The target is a bacterial metallopeptidase family protein.

Target sequence: MTRERFTKLVEEALREIPRRFRDEMKNVAVIVEDEPPAHILAEMEIEPPDSLFGLYQGTPLPERSWGYGNTLPDRISIYQGPIEDACEDDEEIRDCVAETVIHEFGHYFGMDEDQIEEIEEKYWRGESLDEI

Starting minibinder sequence: LLRGMHQIISQKYGKELRRAIRRLRKEDLTEEEAEEVAEEAADEFMELVEESASVMEENGISEKNLNLFRNMAKKKRKRMLALVKELYDIKQAQ

In silico complex, binder last:
């Protein structure tokens, strides 16, 4: 699909993030890119044909000291190429984008993999993510 | 390394889970048929994991780390089976 349509899917997924986190979301730059950089894949020891759908880079909120946040915003990257390569149709791409966005924001909020899994399961059950 | 392993597993898990869930939503399945859908998704997920494990091994990843990767995947497989059953039960109760 076009970059414009893909970016709209990312924007839709961002609306699923609980409202109480909206102020913290202003401290994160969300970037759509074609492919993960080779040095990132190397650092994570990910070998072709495997790749990354998304990446959070920065200091999770619970790990920040008092006074942190005067620096450049953290970054969440969403990689269009790998996501489209893993999917067969636009509906599958939409769901993959939503899961990827939820997953990476989970890292920003300092959630472990079990906590992120629970939120992803709430998404699949059709439950509102606005609950704590 | 551990972060990359989690990403690979999460991505492959999500792929097969999404396909299983779509089938549950589109079809009026018996309980037995839903169990078959879950087992097929779990088998496909583990096949994708083994393909990644083979590439990791060819690139010199230690046996210890390959076992860790496979154990992480086996744990997710159990969660997939449980989640698909839960979603089936929710649909039947609506």
């Amino acid at each position: 699909m076009t970059r414009e349509r893909f970016t709209k899917l990312v924007e839709e997924a961002l609306r699923e993030i609980p409202r109480r986190f909206r102020d913290e979301m202003k401290n994160v730059a969300v970037i759509v890119e074609d492919e993960p950089p080779a040095h990132i894949l190397a650092e994570m020891e990910i070998e072709p044909p495997d790749s990354l759908f998304g990446l959070y880079q920065g200091t999770p909120l619970p790990e920040r000291s008092w006074g942190y946040g005067n620096t450049l915003p953290d970054r969440i990257s969403i990689y269009q190429g790998p996501i489209e390569d893993a999917c067969e149709d636009d509906e599958e791409i939409r769901d993959c984008v939503a899961e990827t966005v939820i997953h990476e924001f989970g890292h920003y909020f300092g959630m472990d993999e079990d906590q992120i899994e629970e939120i992803e399961e709430k998404y699949w059950r059709g439950e509102s993510l606005d609950e704590i | 390394l551990l972060r990359g392993m989690h990403q690979i597993i999460s991505q492959k898990y999500g792929k097969e889970l999404r396909r299983a869930i779509r089938r549950l939503r589109k079809e009026d399945l018996t309980e037995e048929e839903a169990e078959e859908v879950a087992e097929e998704a779990a088998d496909e997920f583990m096949e994708l994991v083994e393909e990644s494990a083979s590439v990791m091994e060819e690139n010199g990843i230690s046996e210890k780390n390959l076992n860790l990767f496979r154990n992480m995947a086996k744990k997710k497989r159990k969660r997939m089976l449980a989640l698909v059953k839960e979603l089936y039960d929710i649909k039947q109760a609506q």

All structures and effects on binding described here were predicted by computation, and none was measured.

The first variant changed the binder from Q to Y at position 7, G to Q at position 14 and L to F at position 83, and it ranked better than the start. In helix 1, Q7 had touched target L52 and hydrogen-bonded to the G54 backbone; the larger Y7 lay against target M44, L52, L55 and E104 and hydrogen-bonded to E104. Q14 added hydrogen bonds to target E120 and W124, which glycine had not reached. In helix 3, F83 extended the leucine's contact with target E121 to W124 and R125. Any of these could have contributed, and all three were carried forward.

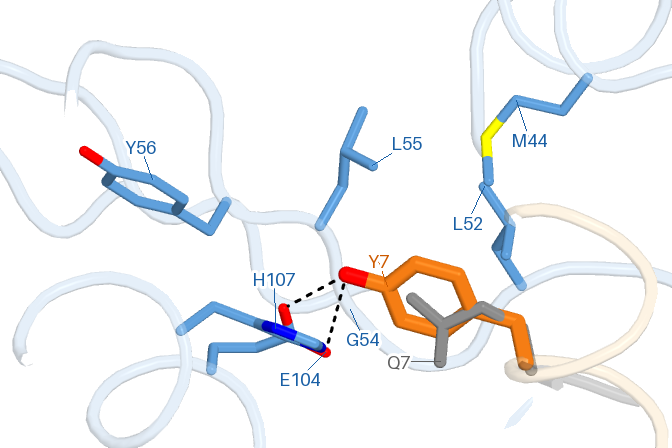
Q to Y at binder position 7 near target M44, L52, L55 and E104, with the old side chain gray, the new one orange and target residues blue. In every panel, a dashed line is a polar contact in that particular model; some don't hold up in repeat predictions, and the text doesn't count them.

Mutating R to I at position 25 and E to M at position 86 gave a predicted loss against this new best design. Binder R25 in helix 1 had hydrogen-bonded to the target W124 backbone, and E86 in helix 3 had formed a salt bridge with target R125. Neither nonpolar replacement could supply those bonds, a likely reason for the loss.

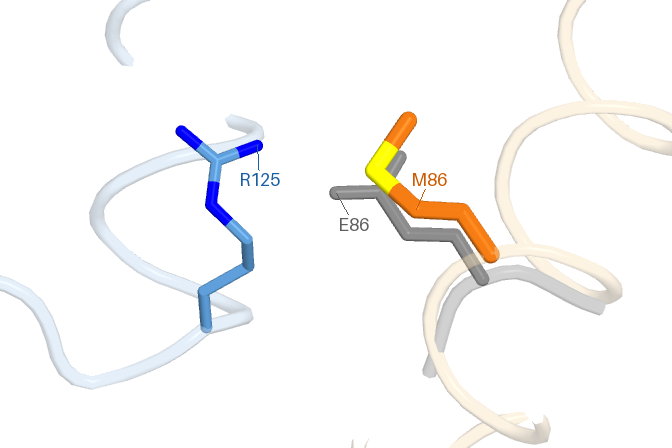
E to M at binder position 86, with target R125.

The next variant, L to F at position 1 and R to Q at position 3, ranked worse than the best design so far. At the binder's N terminus, F1 rested against target E45 as leucine had. Q3 still touched target M44 but lost the arginine's hydrogen bond to the Y56 backbone, perhaps because it was shorter.

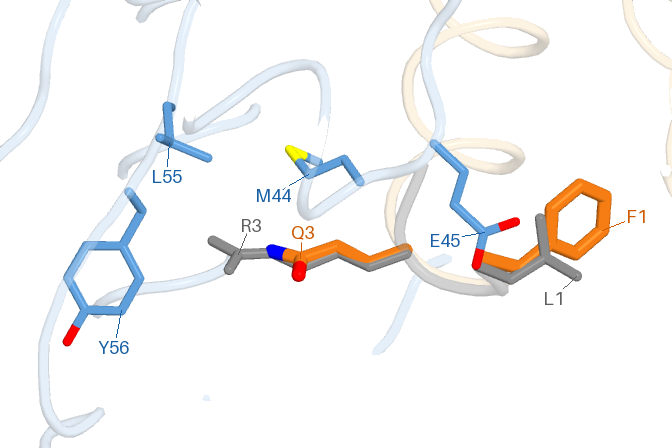
R to Q at binder position 3 and L to F at position 1, with target M44, E45 and Y56.

Changing M to F at position 5 and H to E at position 6, both in helix 1, was favored by the calculation. Position 5 had no lasting target contact with either side chain. Binder H6 had only leaned on target E113, whereas E6 also hydrogen-bonded to target H103 and H107. These bonds plausibly outweighed having its negative charge near E113, although an indirect effect of F5 could not be excluded. Both mutations joined the best design so far.

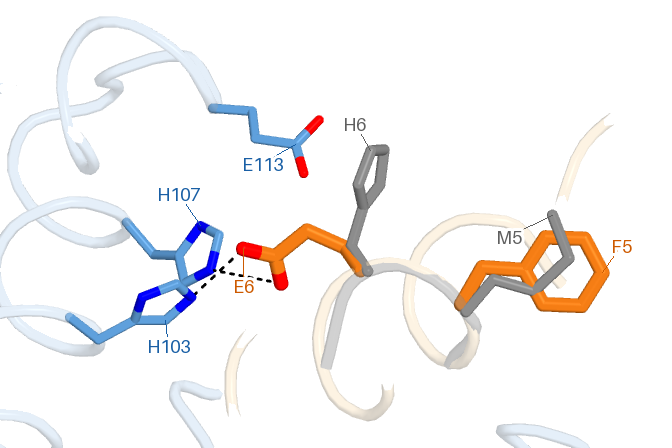
H to E at binder position 6 and M to F at position 5, with target H103, H107 and E113.

Predicted binding was weaker with I to R at position 8, R to H at position 25 and E to N at position 86. In helix 1, R8 kept the isoleucine's contact with target I46 and formed a salt bridge with D50, but binder K12 lost its own bridge to D50. H25 and N86, though polar, failed to preserve the bonds to target W124 and R125, suggesting that reach and charge mattered there.

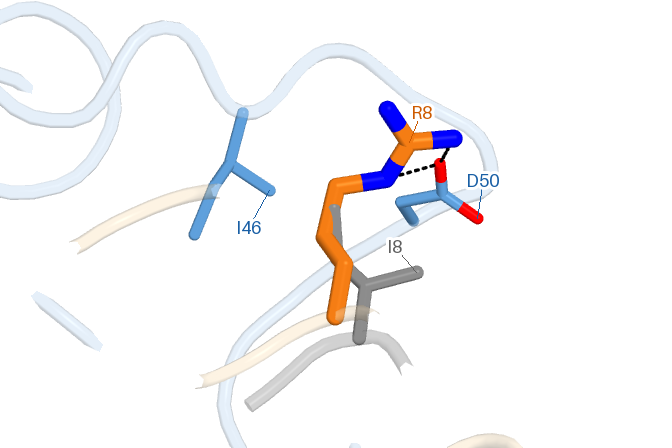
I to R at binder position 8, with target I46 and D50.

A variant with K to R at position 15, V to A at position 55 and L to F at position 87 was also disfavored. Binder position 15 only grazed target A86 before and after, and F87 met target R125 as leucine had. The smaller A55 in helix 2 gave up the valine's contact with target E47, and binder I21 lost contact with target W124. Reduced packing may explain the result.

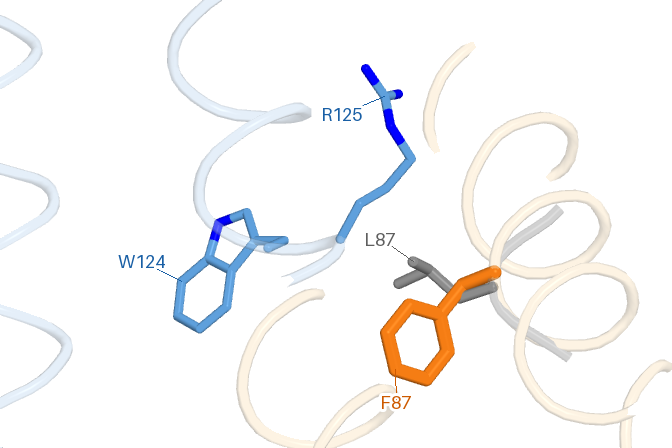
L to F at binder position 87, with target W124 and R125.

Three mutations in helix 3, K to L at position 76, F to V at position 83 and L to Y at position 87, together ranked worse. L76 still touched target E117 but lacked the charge for the lysine's salt bridge. V83 reached only target E121, leaving the W124 and R125 contacts of phenylalanine behind, and Y87 merely maintained contact with R125.

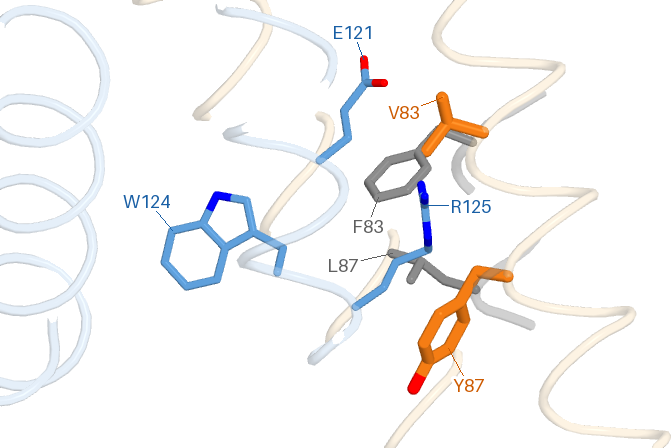
F to V at binder position 83 and L to Y at position 87, with target E121, W124 and R125.

The ranking was essentially unchanged by L to E at position 48 and V to F at position 84. These binder positions, in helices 2 and 3, made no persistent target contact before or after, consistent with the neutral result. The mutations were not kept.

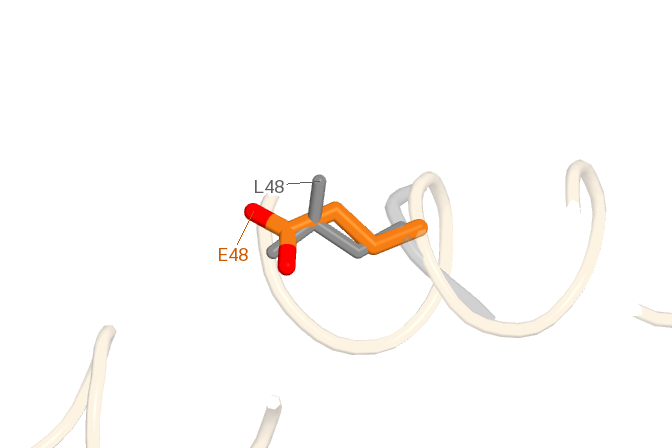
L to E at binder position 48, with no target residue near enough to be drawn.

A predicted loss followed from K to R at position 15, R to A at position 79 and F to I at position 83. Position 15 again remained marginal. In helix 3, binder R79 had lain along target E117 and paired with E121; alanine gave up the pairing and most of the contact. I83 touched only target E121. Relieving the close approach of R79 to the positively charged target R125 apparently did not compensate.

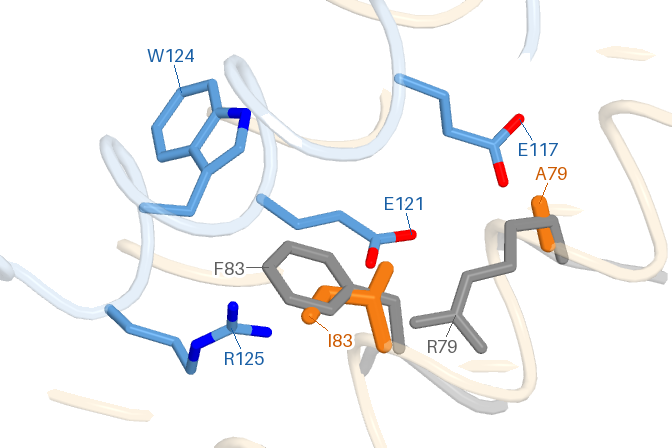
F to I at binder position 83 and R to A at position 79, with target E117, E121, W124 and R125.

The calculation disfavored Q to M at position 14 combined with R to P at position 19. M14 lay against target E99 and E120 but lacked the amide that had hydrogen-bonded to E120 and W124. P19 removed the binder's salt bridges from this position to target E88 and E92, and proline may also have disturbed helix 1.

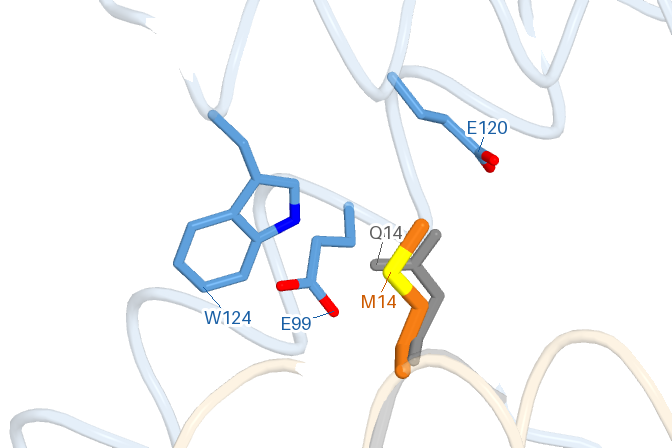
Q to M at binder position 14, with target E99, E120 and W124.

With Q to K at position 14 and R to L at position 22, the design again ranked worse. K14 formed a salt bridge with target E120 but lost the hydrogen bond to W124. Binder R22 had paired with target D89 and touched E91 and E92, whereas leucine held no contact, and binder R19 also lost its bridge to E92. This acidic patch seemed to suit a long, positive side chain.

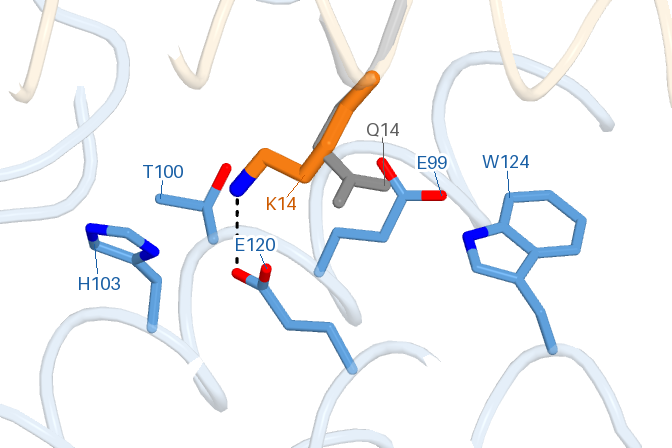
Q to K at binder position 14, with target E99, H103, E120 and W124.

Mutating S to E at position 10, L to I at position 17 and L to A at position 87 weakened predicted binding. In helix 1, E10 replaced the serine's hydrogen bond to target H103 with simple contact and brought negative charge near target E113. Position 17 only brushed target W124 in either form, and A87 no longer reached target R125.

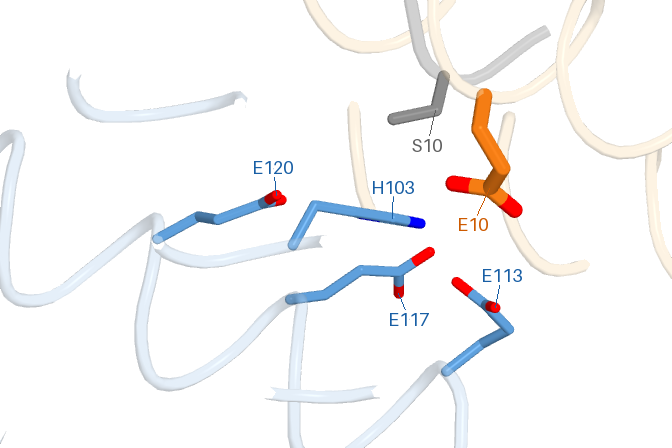
S to E at binder position 10, with target H103, E113, E117 and E120.

A large predicted loss came with F to R at position 83 and E to Y at position 86. R83 formed a salt bridge with target E121 but abandoned the ring's packing against E121, W124 and R125. Y86 lost the bridge to R125, and binder Q14 lost its hydrogen bond to W124. The new charge pair apparently could not make up for a looser hold on this target helix.

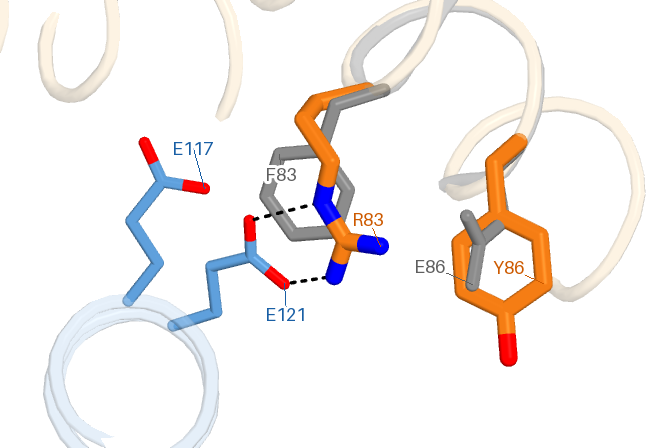
F to R at binder position 83 and E to Y at position 86, with target E117 and E121 and the old binder superimposed on the new pose.

The variant with I to P at position 21 and F to W at position 83 ranked far worse. W83 preserved the phenylalanine's contacts with target E121, W124 and R125. P21 largely lost the isoleucine's contact with W124, while binder R22 and R25 lost their bonds to target D89 and W124. Distortion of helix 1 by proline was a plausible cause, but tryptophan was not tested alone.

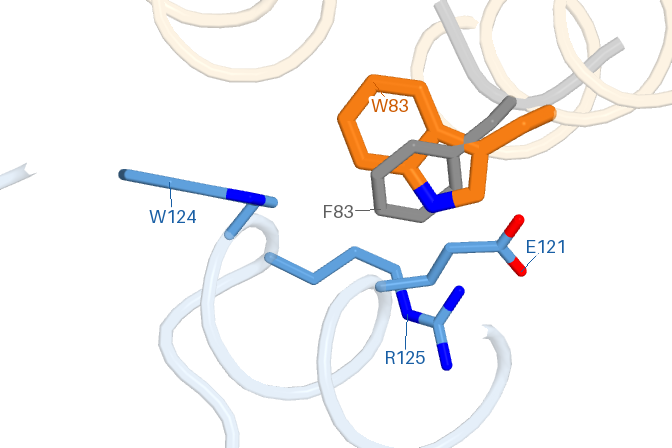
F to W at binder position 83, with target E121, W124 and R125.

Predicted binding was much weaker with R to H at position 22, N to A at position 59 and R to Y at position 79. H22 lost the salt bridge to target D89 and scarcely reached E91. Y79 stayed against target E117 but lost the bridge to E121, while A59 in helix 2 still touched target E47. Removing positive charge from two acidic patches probably contributed.

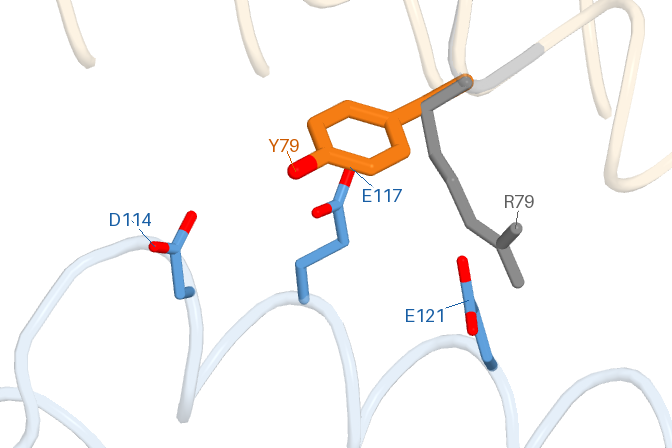
R to Y at binder position 79, with target D114, E117 and E121.

Changing E to Q at position 6, Y to K at position 7 and F to L at position 83 was disfavored. Q6 lost the hydrogen bonds to target H103 and H107, suggesting that they depended on the carboxylate. K7 formed a salt bridge with target E104 but lost the ring's contact with L55, and its backbone partner shifted from target Y56 to G54. L83 touched only target E121.

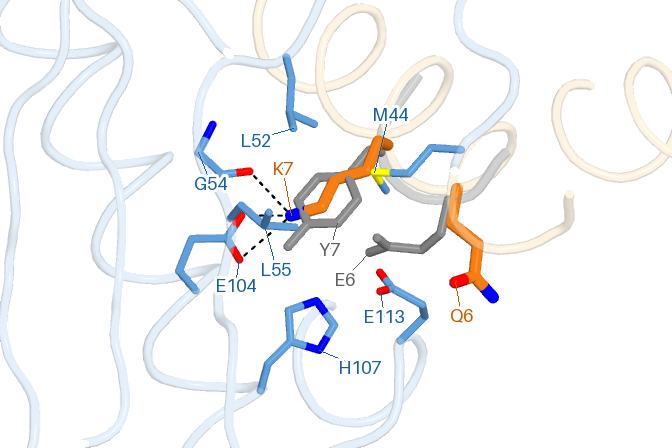
Y to K at binder position 7 and E to Q at position 6, with target M44, L52, L55, E104, H107 and E113.

The best design overall was the fourth variant, carrying F5, E6, Y7, Q14 and F83. It ranked far better than the start and had a confidently predicted interface.

Final sequence: LLRGFEYIISQKYQKELRRAIRRLRKEDLTEEEAEEVAEEAADEFMELVEESASVMEENGISEKNLNLFRNMAKKKRKRMLAFVKELYDIKQAQ

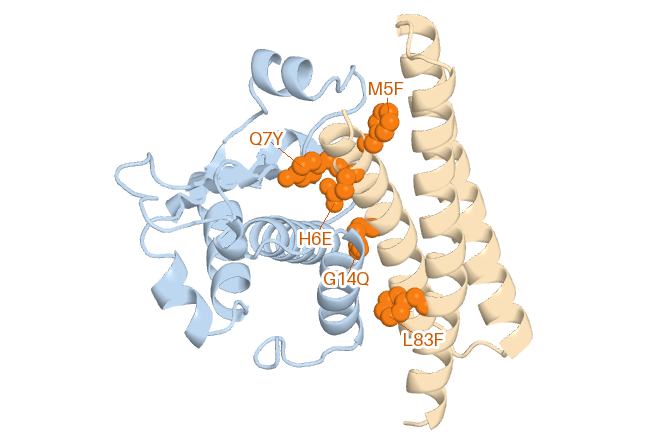
The whole final complex, with the target pale blue, the binder pale orange and side chains that differ from the start as orange spheres.

Because mutations were always combined, preferences at single positions remain inferences. In binder helix 1, the predictions favor tyrosine at position 7 against target M44, L52, L55 and E104, glutamate at 6 and serine at 10 by the target histidines, and glutamine at 14 to bond with target E120 and W124. They favor long, positive side chains at binder positions 18, 19, 22, 76 and 79, facing the acidic target surface, and arginines at 3 and 25 to reach its backbone. Around target W124 and R125, they favor phenylalanine at binder position 83, nonpolar bulk at 21 and 87, and glutamate at 86. The changes to avoid, by these predictions, are proline in helix 1, removal of paired charges, smaller side chains at 83, and trading broad ring contacts for a salt bridge.